Interviewer: Which surface of the target does this antibody Fv cover?

Designer: It covers a helix, a short loop and the adjoining strands of the chaperone NapD from Cereibacter. All structures and outcomes here are model predictions, untested by experiment.

Interviewer: The target sequence is: MREPEAHISSAILRVRPGEEAAVVRRVMAVPGCEVAAAGEGRLVVLIETESRGATGAALTELTLLEGVHSACMVYEQVEALKTLGEKA

The starting binder is: VH: EVQLEESGPELVKPGASVKISCKASGYTFTSSRMNWLRQKPGQGLEWIGWVVLVATEYNEKFKDKATLTADTSSSIVYMHLSSLTSDDNAVYFCTRTVQIRPVTYWGEGTLLTVSS VL: DILMTQTPLSLPVSLGDQASISCRSSQSLLYSNGNNYLEWYLQKPGQSPTLLIYKASNRYSGVPDRFSGSGSGTDFTLKISRVEAEDLGVYYCFQNFPSTSTFGAGTKLEVK

Backbone model:
């Protein structure tokens, strides 16, 4: 049996220029997602889930948001849950 | 270490406006959610709103009272409070939430006193 | 917006007792990823609130294991198995997802 895990990923979203603020709001409503940066038609989104399947579901939800043209995962890290919750 | 430095206490007259600030340091993500909350004397906590980059969200109760802005280059967020009355007497906290690694950092609070 | 109802509002205890605090939300806090986005905070007298529990049941780093959170959906509970003097203060439940945030009214834990 595998121990409980955290899947920490980042994705770049390509968004309609001029709609960055609205898309940031929409991303912040997707569970496990946080916006780390935004600039000229792009958002960097951080994603934390408990499985690879849940990461895929979050990425799909991000691609379906209004104003999002595409979402591409650019990084993934898996950690055991007992090491999470410590100060950054 | 992460630190949130709020501006100092404010004493203002009824009808005035005030702008209080919160500077984040010790961590390089300036785009994390920054919140403002208040606590009236002897009462509980109220969420006022958050800012992430250029996006904001407000508690409907405060939509006409508070305006949140951010200077991402300096990692400072501001809250402008308008048309102050004694009902606005409170300590105002800024907080920083990192949803991915759930940790919340709190400022020391800014005491606002609206005196007659 | 989501309403958060805490009970009791005041909880007098003897040191060493178990304490139980309830929080009910007007909408489900269980989201599509299987997490309940509910937090518990303690505000000790004269201090800023500190995080105890996140995602309904996970203890934050450094929080003693006498604190436990449980519940799902709309009904949540914080338990303290053996209250110590350092545990006295006001406990808040808090939801901060998806777009807005709401605190419960608070529960004052105090010595009888």
């Amino acid at each position: 049996m595998r121990e409980p895990e955290a899947h920490i990923s980042s994705a770049i979203l390509r968004v309609r220029p001029g709609e960055e603020a609205a898309v940031v709001r929409r991303v912040m409503a997707v569970p496990g997602c946080e916006v780390a940066a935004a600039g000229e038609g792009r958002l960097v989104v951080l994603i934390e889930t408990e499985s690879r399947g849940a990461t895929g579901a979050a990425l799909t939800e991000l691609t379906l948001l209004e104003g999002v043209h595409s979402a591409c995962m650019v990084y993934e890290q898996v950690e055991a849950l007992k090491t999470l919750g410590e100060k950054a | 270490e992460v630190q949130l430095e709020e501006s100092g206490p404010e004493l203002v007259k009824p009808g005035a406006s005030v702008k209080i600030s919160c500077k984040a340091s010790g961590y390089t993500f300036t785009s994390s959610r920054m919140n403002w909350l208040r606590q009236k004397p002897g009462q509980g906590l109220e969420w006022i709103g958050w800012v992430v980059l250029v996006a904001t969200e407000y508690n409907e109760k405060f939509k006409d009272k508070a305006t949140l802005t951010a200077d991402t280059s300096s990692s400072i967020v501001y809250m402008h409070l308008s048309s102050l009355t004694s009902d606005d007497n409170a300590v105002y906290f800024c907080t920083r939430t990192v949803q991915i690694r759930p940790v919340t950092y709190w400022g020391e609070g800014t005491l606002l006193t609206v005196s007659s | 917006d989501i309403l958060m109802t805490q009970t009791p509002l005041s909880l007098p205890v003897s040191l060493g007792d178990q304490a139980s605090i309830s929080c009910r939300s007007s909408q489900s806090l269980l989201y599509s990823n299987g997490n309940n986005y509910l937090e518990w905070y303690l505000q000790k007298p004269g201090q800023s609130p500190t995080l105890l529990i996140y995602k309904a049941s996970n203890r934050y780093s450094g929080v003693p294991d006498r604190f436990s959170g449980s519940g799902s959906g709309t009904d949540f509970t914080l338990k303290i198995s053996r209250v110590e003097a350092e545990d006295l203060g006001v406990y808040y439940c808090f939801q901060n997802f998806p777009s807005t945030s709401t605190f419960g009214a608070g529960t004052k834990l105090e010595v009888k």

How do we refer to residues?

Designer: HC and LC mark the binder's heavy and light chains, each numbered sequentially. Every variant is built on, and compared with, the best design so far, called the template.

Interviewer: If you tried HC Gln99 to Arg, HC Pro102 to Leu and LC Asn33 to His, what would you anticipate?

Designer: A predicted improvement, so this becomes the template. The binder shifts, and HC Arg101 gains hydrogen bonds to the backbone of target Met28 and Cys33. LC His33 keeps the contact with target Pro31 and adds Ala54. HC Arg99 gives up glutamine's backbone bond to target Glu34, and HC Leu102 makes no lasting contact. No single mutation can be credited.

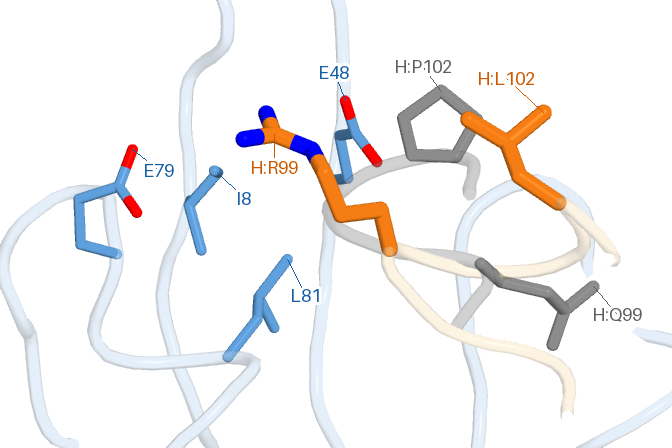
HC Gln99 to Arg and Pro102 to Leu near target Glu48 and Leu81, with the old binder laid onto the new pose, old side chains gray, new ones orange and target residues blue. The close-ups each come from a single predicted structure, whose polar contacts are dashed; the text counts only contacts that most of the models share.

Interviewer: Would HC Thr56 to Trp, LC Tyr37 to Phe and LC Lys55 to Tyr disrupt binding?

Designer: Yes, severely, in the prediction, and no reliable pose emerges. In the template, LC Lys55 forms a salt bridge with target Glu50, and LC Tyr37 hydrogen-bonds to the backbone of target Gly32. Removing that charge and hydroxyl may hurt, as may the added bulk where HC Thr56 meets target Arg25.

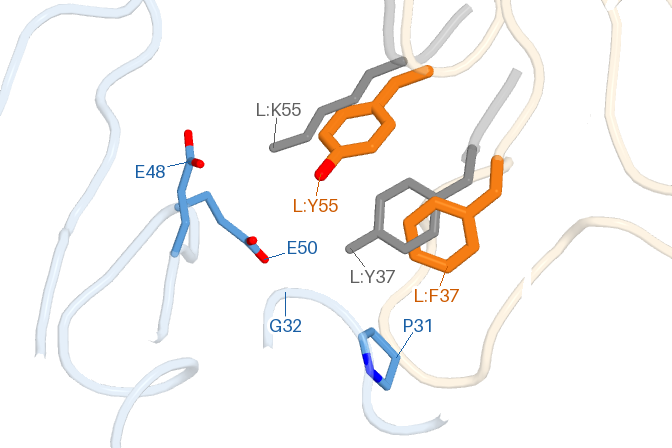
LC Tyr37 to Phe and Lys55 to Tyr, with target Pro31, Gly32, Glu48 and Glu50.

Interviewer: How do HC Leu53 to Ile, LC His33 to Met and LC Phe97 to Tyr affect the bound state?

Designer: They are predicted to destabilise it. LC Phe97 lies against target Ala29, Val30 and Pro31, whereas tyrosine reaches only Pro31, perhaps because its hydroxyl suits this nonpolar patch poorly. LC Met33 loses target Pro31, and HC Ile53 trades target Ala38 for Val35. The binder moves, and HC Arg101 loses both its bonds to the target backbone.

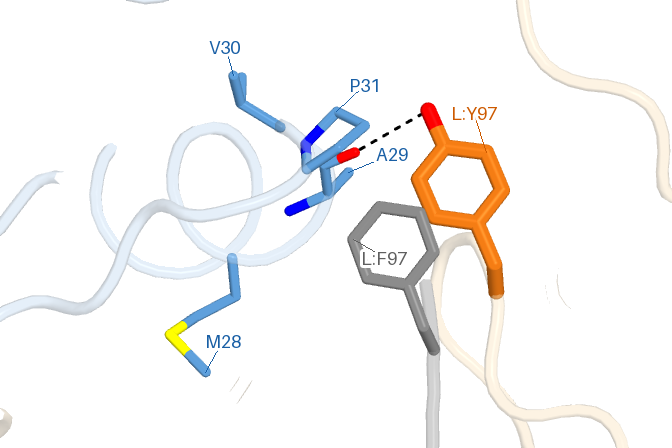
LC Phe97 to Tyr beside target Met28, Ala29, Val30 and Pro31.

Interviewer: Would HC Tyr27 to Phe, HC Arg33 to Phe and LC Phe97 to Ser compromise the binder's hold?

Designer: Yes, the modelled hold weakens. HC Phe33 still touches target Met28 but cannot replace arginine's salt bridge with Glu34. LC Ser97 seems too small to cover the patch that phenylalanine occupies, while HC position 27 has no stable contact either way. The pose shifts, again costing HC Arg101 its bonds.

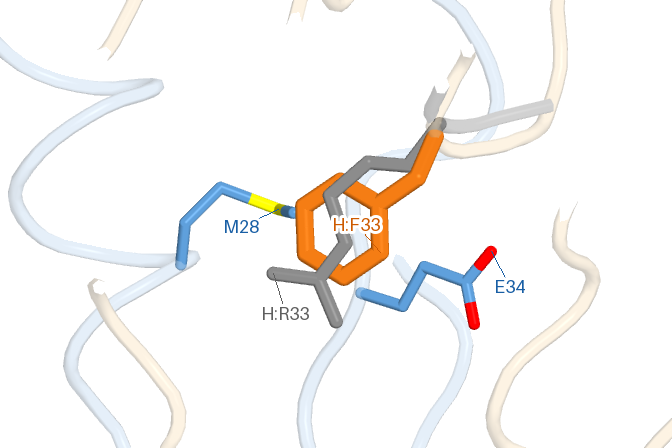
HC Arg33 to Phe beside target Met28 and Glu34.

Interviewer: Does HC Ala55 to Leu make the binder bind better?

Designer: No, predicted binding is far worse, with no dependable pose. The alanine's methyl group rests against Ala21 and Val24 on the target helix. As this is the only mutation, the likely explanation is that leucine has no room there.

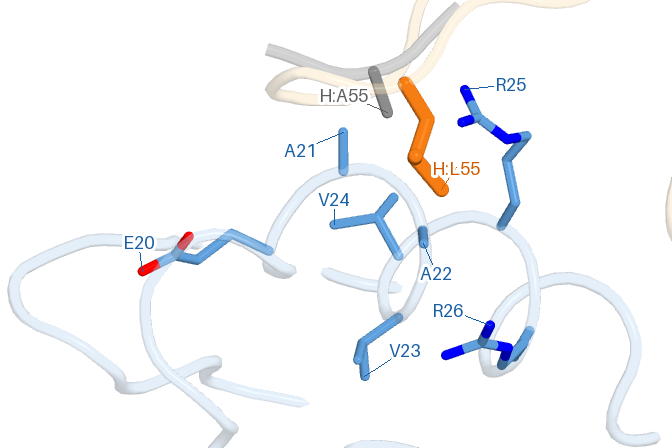
HC Ala55 to Leu laid onto the template's pose, near target Ala21, Val24 and Arg25.

Interviewer: Is the variant with HC Phe29 to Gln, LC Asn35 to Tyr and LC Tyr37 to Phe a poorer binder than the template?

Designer: Yes, it is predicted to be poorer. LC Tyr35 gains contact with target Pro31, but LC Phe37 lacks the hydroxyl that bonds to Gly32. As the pose shifts, LC Phe97 loses target Val30 and Pro31, so the new ring may be displacing a useful one. HC Gln29 only grazes target Leu46.

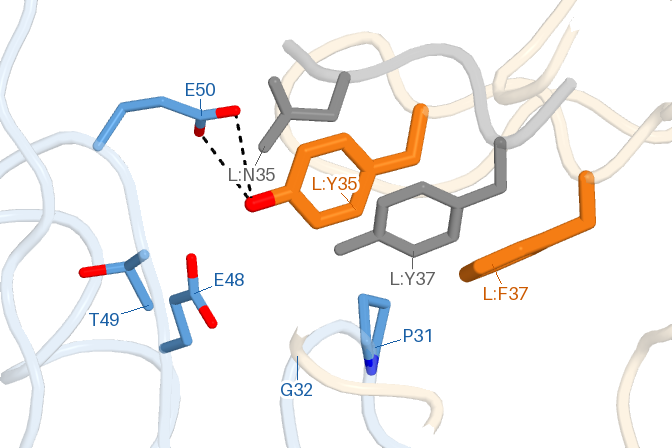
LC Asn35 to Tyr and Tyr37 to Phe, with target Pro31, Gly32 and Glu50.

Interviewer: What would you expect from HC Ser31 to Val, HC Val98 to Ser and LC Pro98 to Thr?

Designer: An improvement in predicted binding, and these mutations join the template. HC Val31 rests against target Glu34, replacing serine's hydrogen bond to Ala36. HC Ser98 makes no regular contact, and LC Thr98 gives up proline's contact with target Ala29. The gain may come from the shifted pose, in which HC Ser32 pairs backbone to backbone with target Val35, HC Trp50 meets Arg25 and HC Arg99 reaches Leu84.

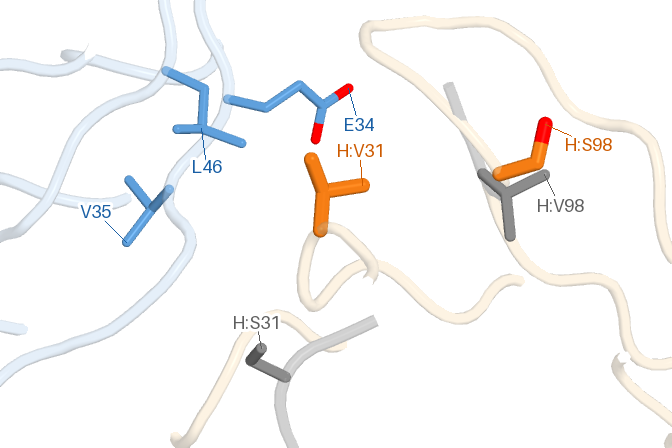
HC Ser31 to Val and Val98 to Ser near target Glu34, Val35 and Leu46, with the old binder laid onto the new pose.

Interviewer: Would HC Thr56 to Trp, LC Asn35 to Lys and LC Tyr60 to His disrupt binding?

Designer: Yes, predicted binding falls sharply. Locally things look reasonable: HC Trp56 engages target Arg25, LC Lys35 touches Glu50, and LC His60 keeps Gly85. However, HC Val52 loses target Val24 and Val35, and HC Ser32 loses its backbone pairing. The new contacts may come at the expense of better ones.

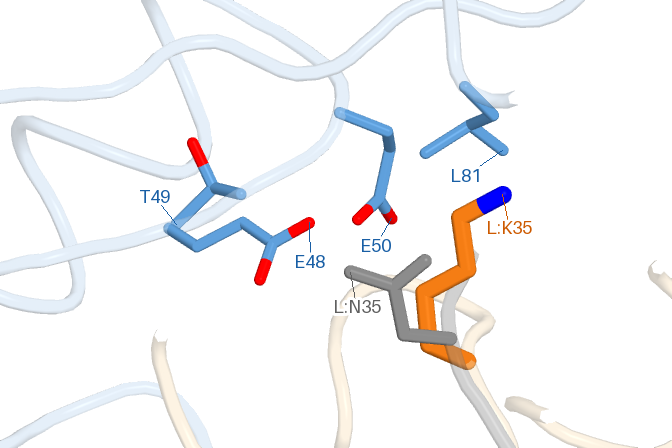
LC Asn35 to Lys beside target Glu48, Thr49 and Glu50.

Interviewer: What do HC Glu57 to Arg, LC Lys55 to Arg and LC Ser99 to Arg do to the bound state?

Designer: They greatly destabilise the modelled complex, leaving no credible pose. HC Arg57 would put a positive charge near target Arg25. LC Ser99 sits against target Ala29, where arginine may be too long. LC Arg55 keeps the charge but could alter the salt bridge, now with target Glu48. Any of these might contribute.

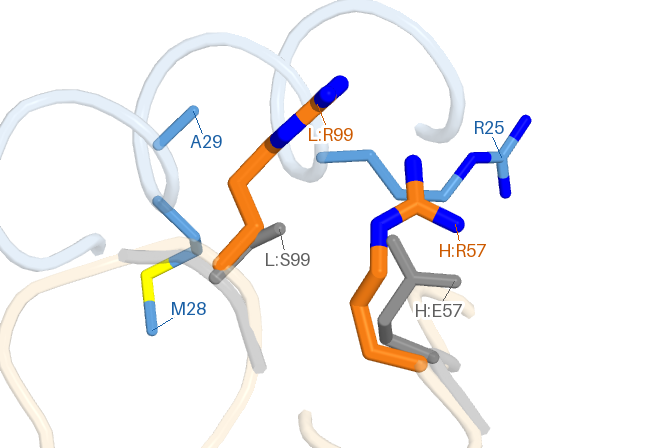
LC Ser99 to Arg and HC Glu57 to Arg laid onto the template's pose, near target Arg25, Met28 and Ala29.

Interviewer: Would HC Thr56 to Arg, HC Ile100 to Leu and LC Tyr37 to Phe loosen the hold?

Designer: Yes, the predicted hold is much weaker. HC Ile100 nestles against the target's strands around Cys33, Glu34, Leu46 and Glu48, while leucine, branched differently, only skims the surface. HC Arg33 also loses its salt bridge with target Glu34. HC Arg56 makes a backbone bond to target Arg25 and LC Phe37 keeps Pro31, so I suspect the leucine, though it is not isolated.

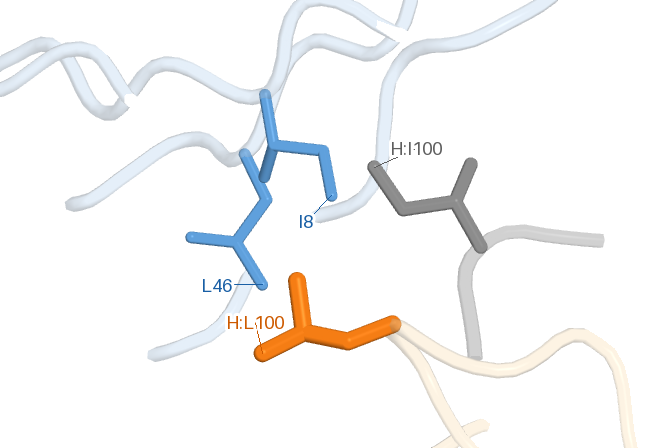
HC Ile100 to Leu near target Ile8 and Leu46, with the old binder laid onto the new pose.

Interviewer: Do HC Val52 to Arg, LC Ser32 to Trp and LC Tyr60 to Asn improve binding?

Designer: No, computed binding is far worse, and the pose becomes uncertain. HC Val52 fits among target Val24, Met28 and Val35, a greasy site probably ill suited to a long, charged side chain. The other mutations replace LC Ser32, which hydrogen-bonds to target Glu50, and LC Tyr60, whose ring touches Gly85.

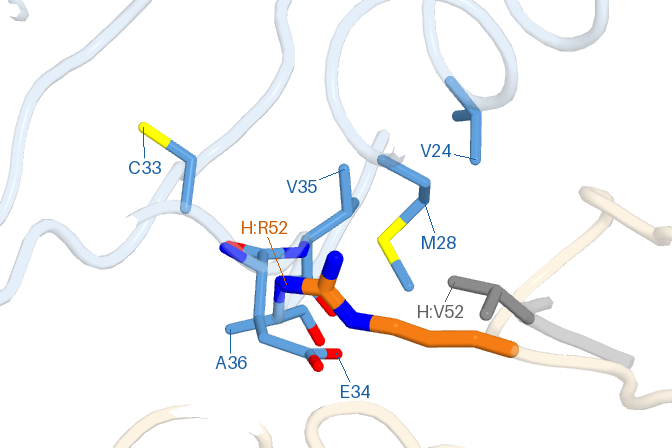
HC Val52 to Arg laid onto the template's pose, near target Val24, Met28 and Val35.

Interviewer: Is the HC Thr104 to Phe variant a poorer binder?

Designer: No, it is a better one in the prediction, and becomes the template. Neither side chain has lasting contact with the target, so the effect is presumably indirect, perhaps through the shape of the third HC loop. HC Ser98 now hydrogen-bonds to target Glu34, and HC Val31 pairs with the backbone of Ala36, while HC Ser32 loses its pairing with Val35.

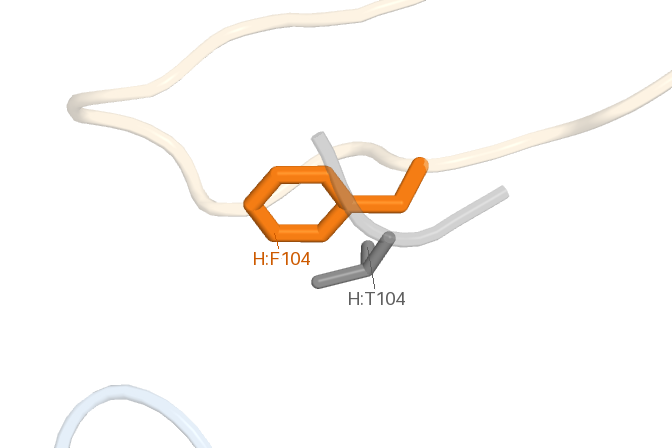
HC Thr104 to Phe, with no target residue close enough to be drawn.

Interviewer: What outcome would you anticipate for LC Ser99 to Trp?

Designer: A decline in predicted binding. Tryptophan touches target Ala29 just as serine does, gaining no new partner. Elsewhere, LC His33 and Gly34 lose their backbone hydrogen bonds to target Glu50, which suggests the bulky ring disturbs how the light chain sits.

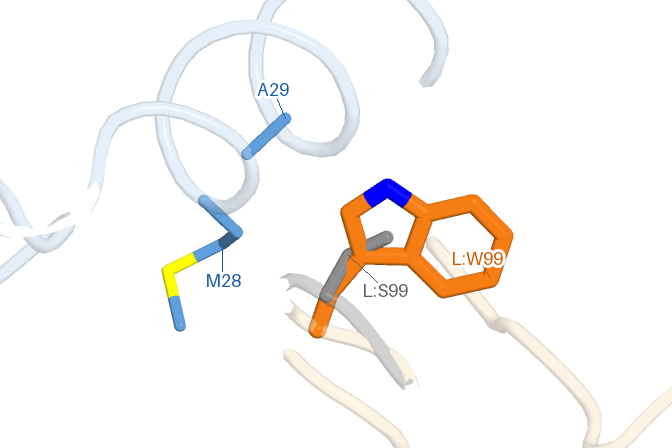
LC Ser99 to Trp beside target Met28 and Ala29.

Interviewer: Would HC Ile100 to Pro disrupt binding?

Designer: Yes, the predicted loss is large. Proline keeps most of isoleucine's partners but misses target Ile8. HC Ser98 loses its bond to target Glu34, and HC Arg99 its bonds to the backbone of Val30 and Pro31. Proline's constrained backbone probably distorts the loop that positions them.

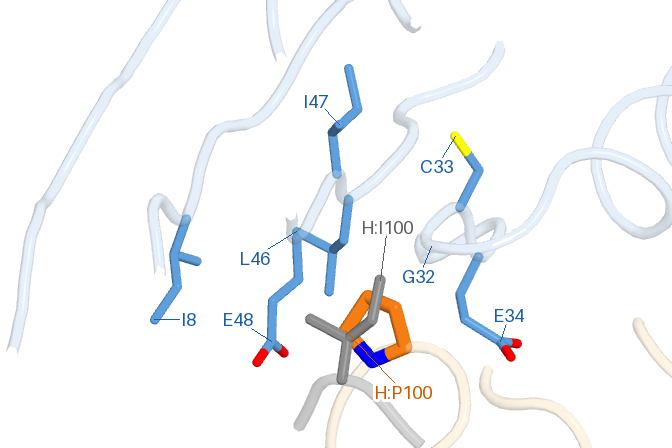
HC Ile100 to Pro among target Ile8, Cys33, Glu34, Leu46 and Glu48.

Interviewer: How would you characterise the impact of HC Glu57 to Pro?

Designer: The predicted bound state is strongly destabilised, with no trustworthy pose. In this template the glutamate forms a salt bridge with target Arg25. Proline removes the charge and restricts the backbone, and either could be responsible.

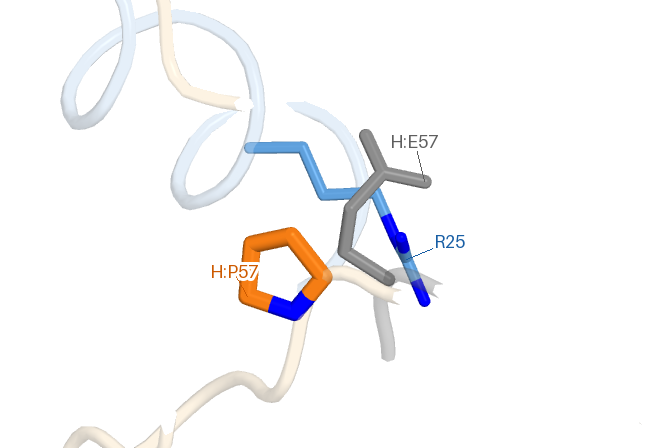
HC Glu57 to Pro beside target Arg25.

Interviewer: Would HC Glu57 to Pro, combined with LC Asn35 to Pro and LC Tyr54 to Ile, compromise the hold?

Designer: Yes, heavily, in the model, and again the pose is unresolved. In the template, LC Asn35 hydrogen-bonds to target Glu48, and the framework residue LC Tyr54 to the backbone of Gly85. Neither replacement has a polar side chain, but HC Pro57 alone causes a large loss, so their cost is unknown.

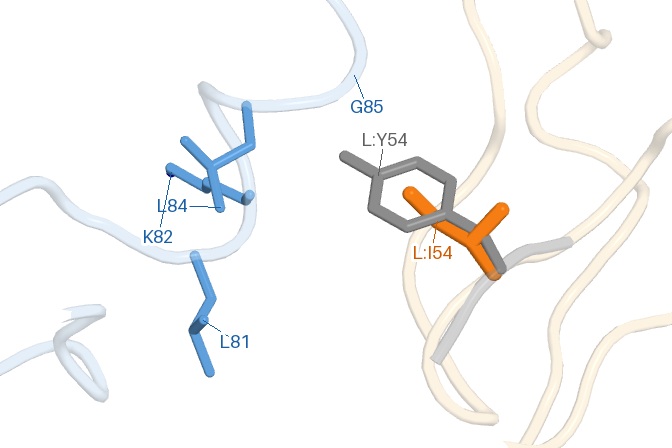
LC Tyr54 to Ile laid onto the template's pose, near target Lys82, Leu84 and Gly85.

Interviewer: Does HC Leu102 to Phe strengthen binding?

Designer: No, it is predicted to bind worse. Both side chains touch target Leu84, but with phenylalanine HC Arg101 loses target Ala36 and LC Tyr37 loses Gly32. Other contacts appear, so the reason is unclear, though the larger ring may nudge its neighbours.

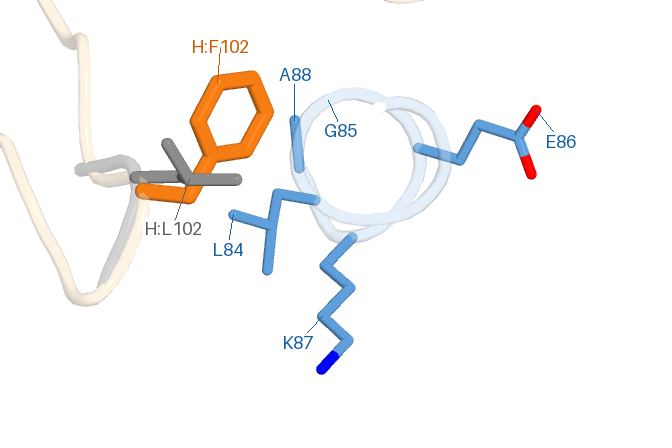
HC Leu102 to Phe near target Leu84, Gly85 and Ala88.

Interviewer: Is the HC Leu102 to Asp variant a poorer binder?

Designer: No, it is predicted to be about equivalent, and the template keeps leucine. Aspartate lets go of target Leu84, and LC Tyr54 loses target Gly85, so those contacts seem dispensable. HC Arg101 loses target Ala36 here too, so that alone cannot explain the phenylalanine result.

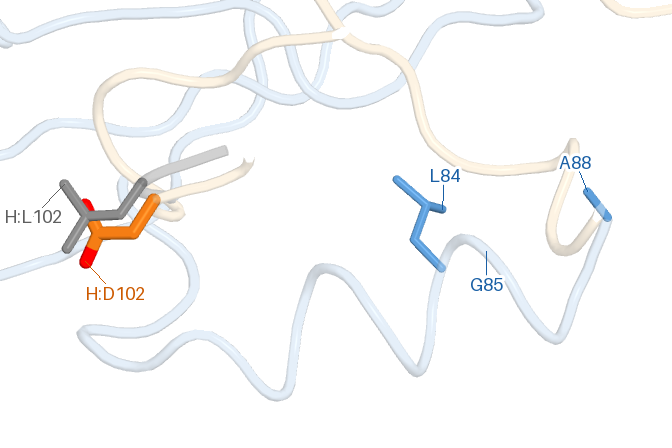
HC Leu102 to Asp near target Leu84, Gly85 and Ala88.

Interviewer: Which design comes out best overall?

Designer: The template carrying HC Val31, Ser98, Arg99, Leu102 and Phe104, with LC His33 and Thr98. It is predicted to bind far better than the start, with a confidently modelled interface.

Its sequence is: VH: EVQLEESGPELVKPGASVKISCKASGYTFTVSRMNWLRQKPGQGLEWIGWVVLVATEYNEKFKDKATLTADTSSSIVYMHLSSLTSDDNAVYFCTRTSRIRLVFYWGEGTLLTVSS VL: DILMTQTPLSLPVSLGDQASISCRSSQSLLYSHGNNYLEWYLQKPGQSPTLLIYKASNRYSGVPDRFSGSGSGTDFTLKISRVEAEDLGVYYCFQNFTSTSTFGAGTKLEVK

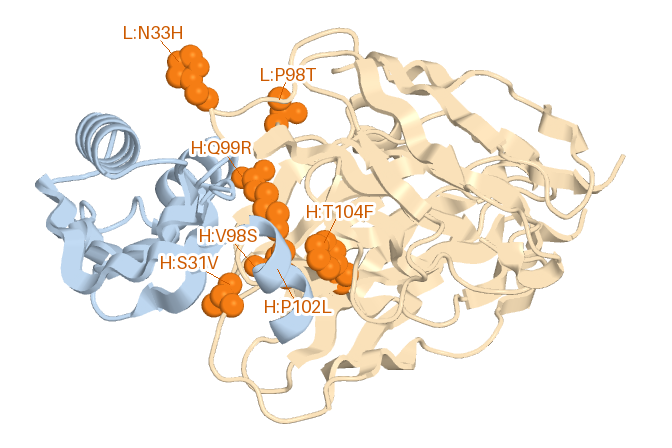
The final complex, with the target pale blue, the binder pale orange and side chains that differ from the start as orange spheres.

Interviewer: What does this target want from a binder?

Designer: Along the target helix, the predictions favor compact nonpolar side chains at HC Val52 and Ala55, with acidic HC Glu57 facing Arg25. On the strands, they favor HC Ile100 for packing, with HC Ser98 and Arg101 engaging Glu34. At the target's Pro31 loop, HC Arg99 bonds to the backbone while LC Tyr31, Tyr37 and Phe97 supply aromatic cover. Target Glu48 and Glu50 take hydrogen bonds from the first LC loop, and Glu48 a salt bridge from LC Lys55. Away from the interface, phenylalanine is favored at HC position 104.

Single mutations argue against extra bulk at HC Ala55, HC Leu102 and LC Ser99, and against proline at HC Glu57 or Ile100. Enlarging HC Thr56 or removing the hydroxyl of LC Tyr37 also looks unfavorable, although that evidence comes only from combined mutations.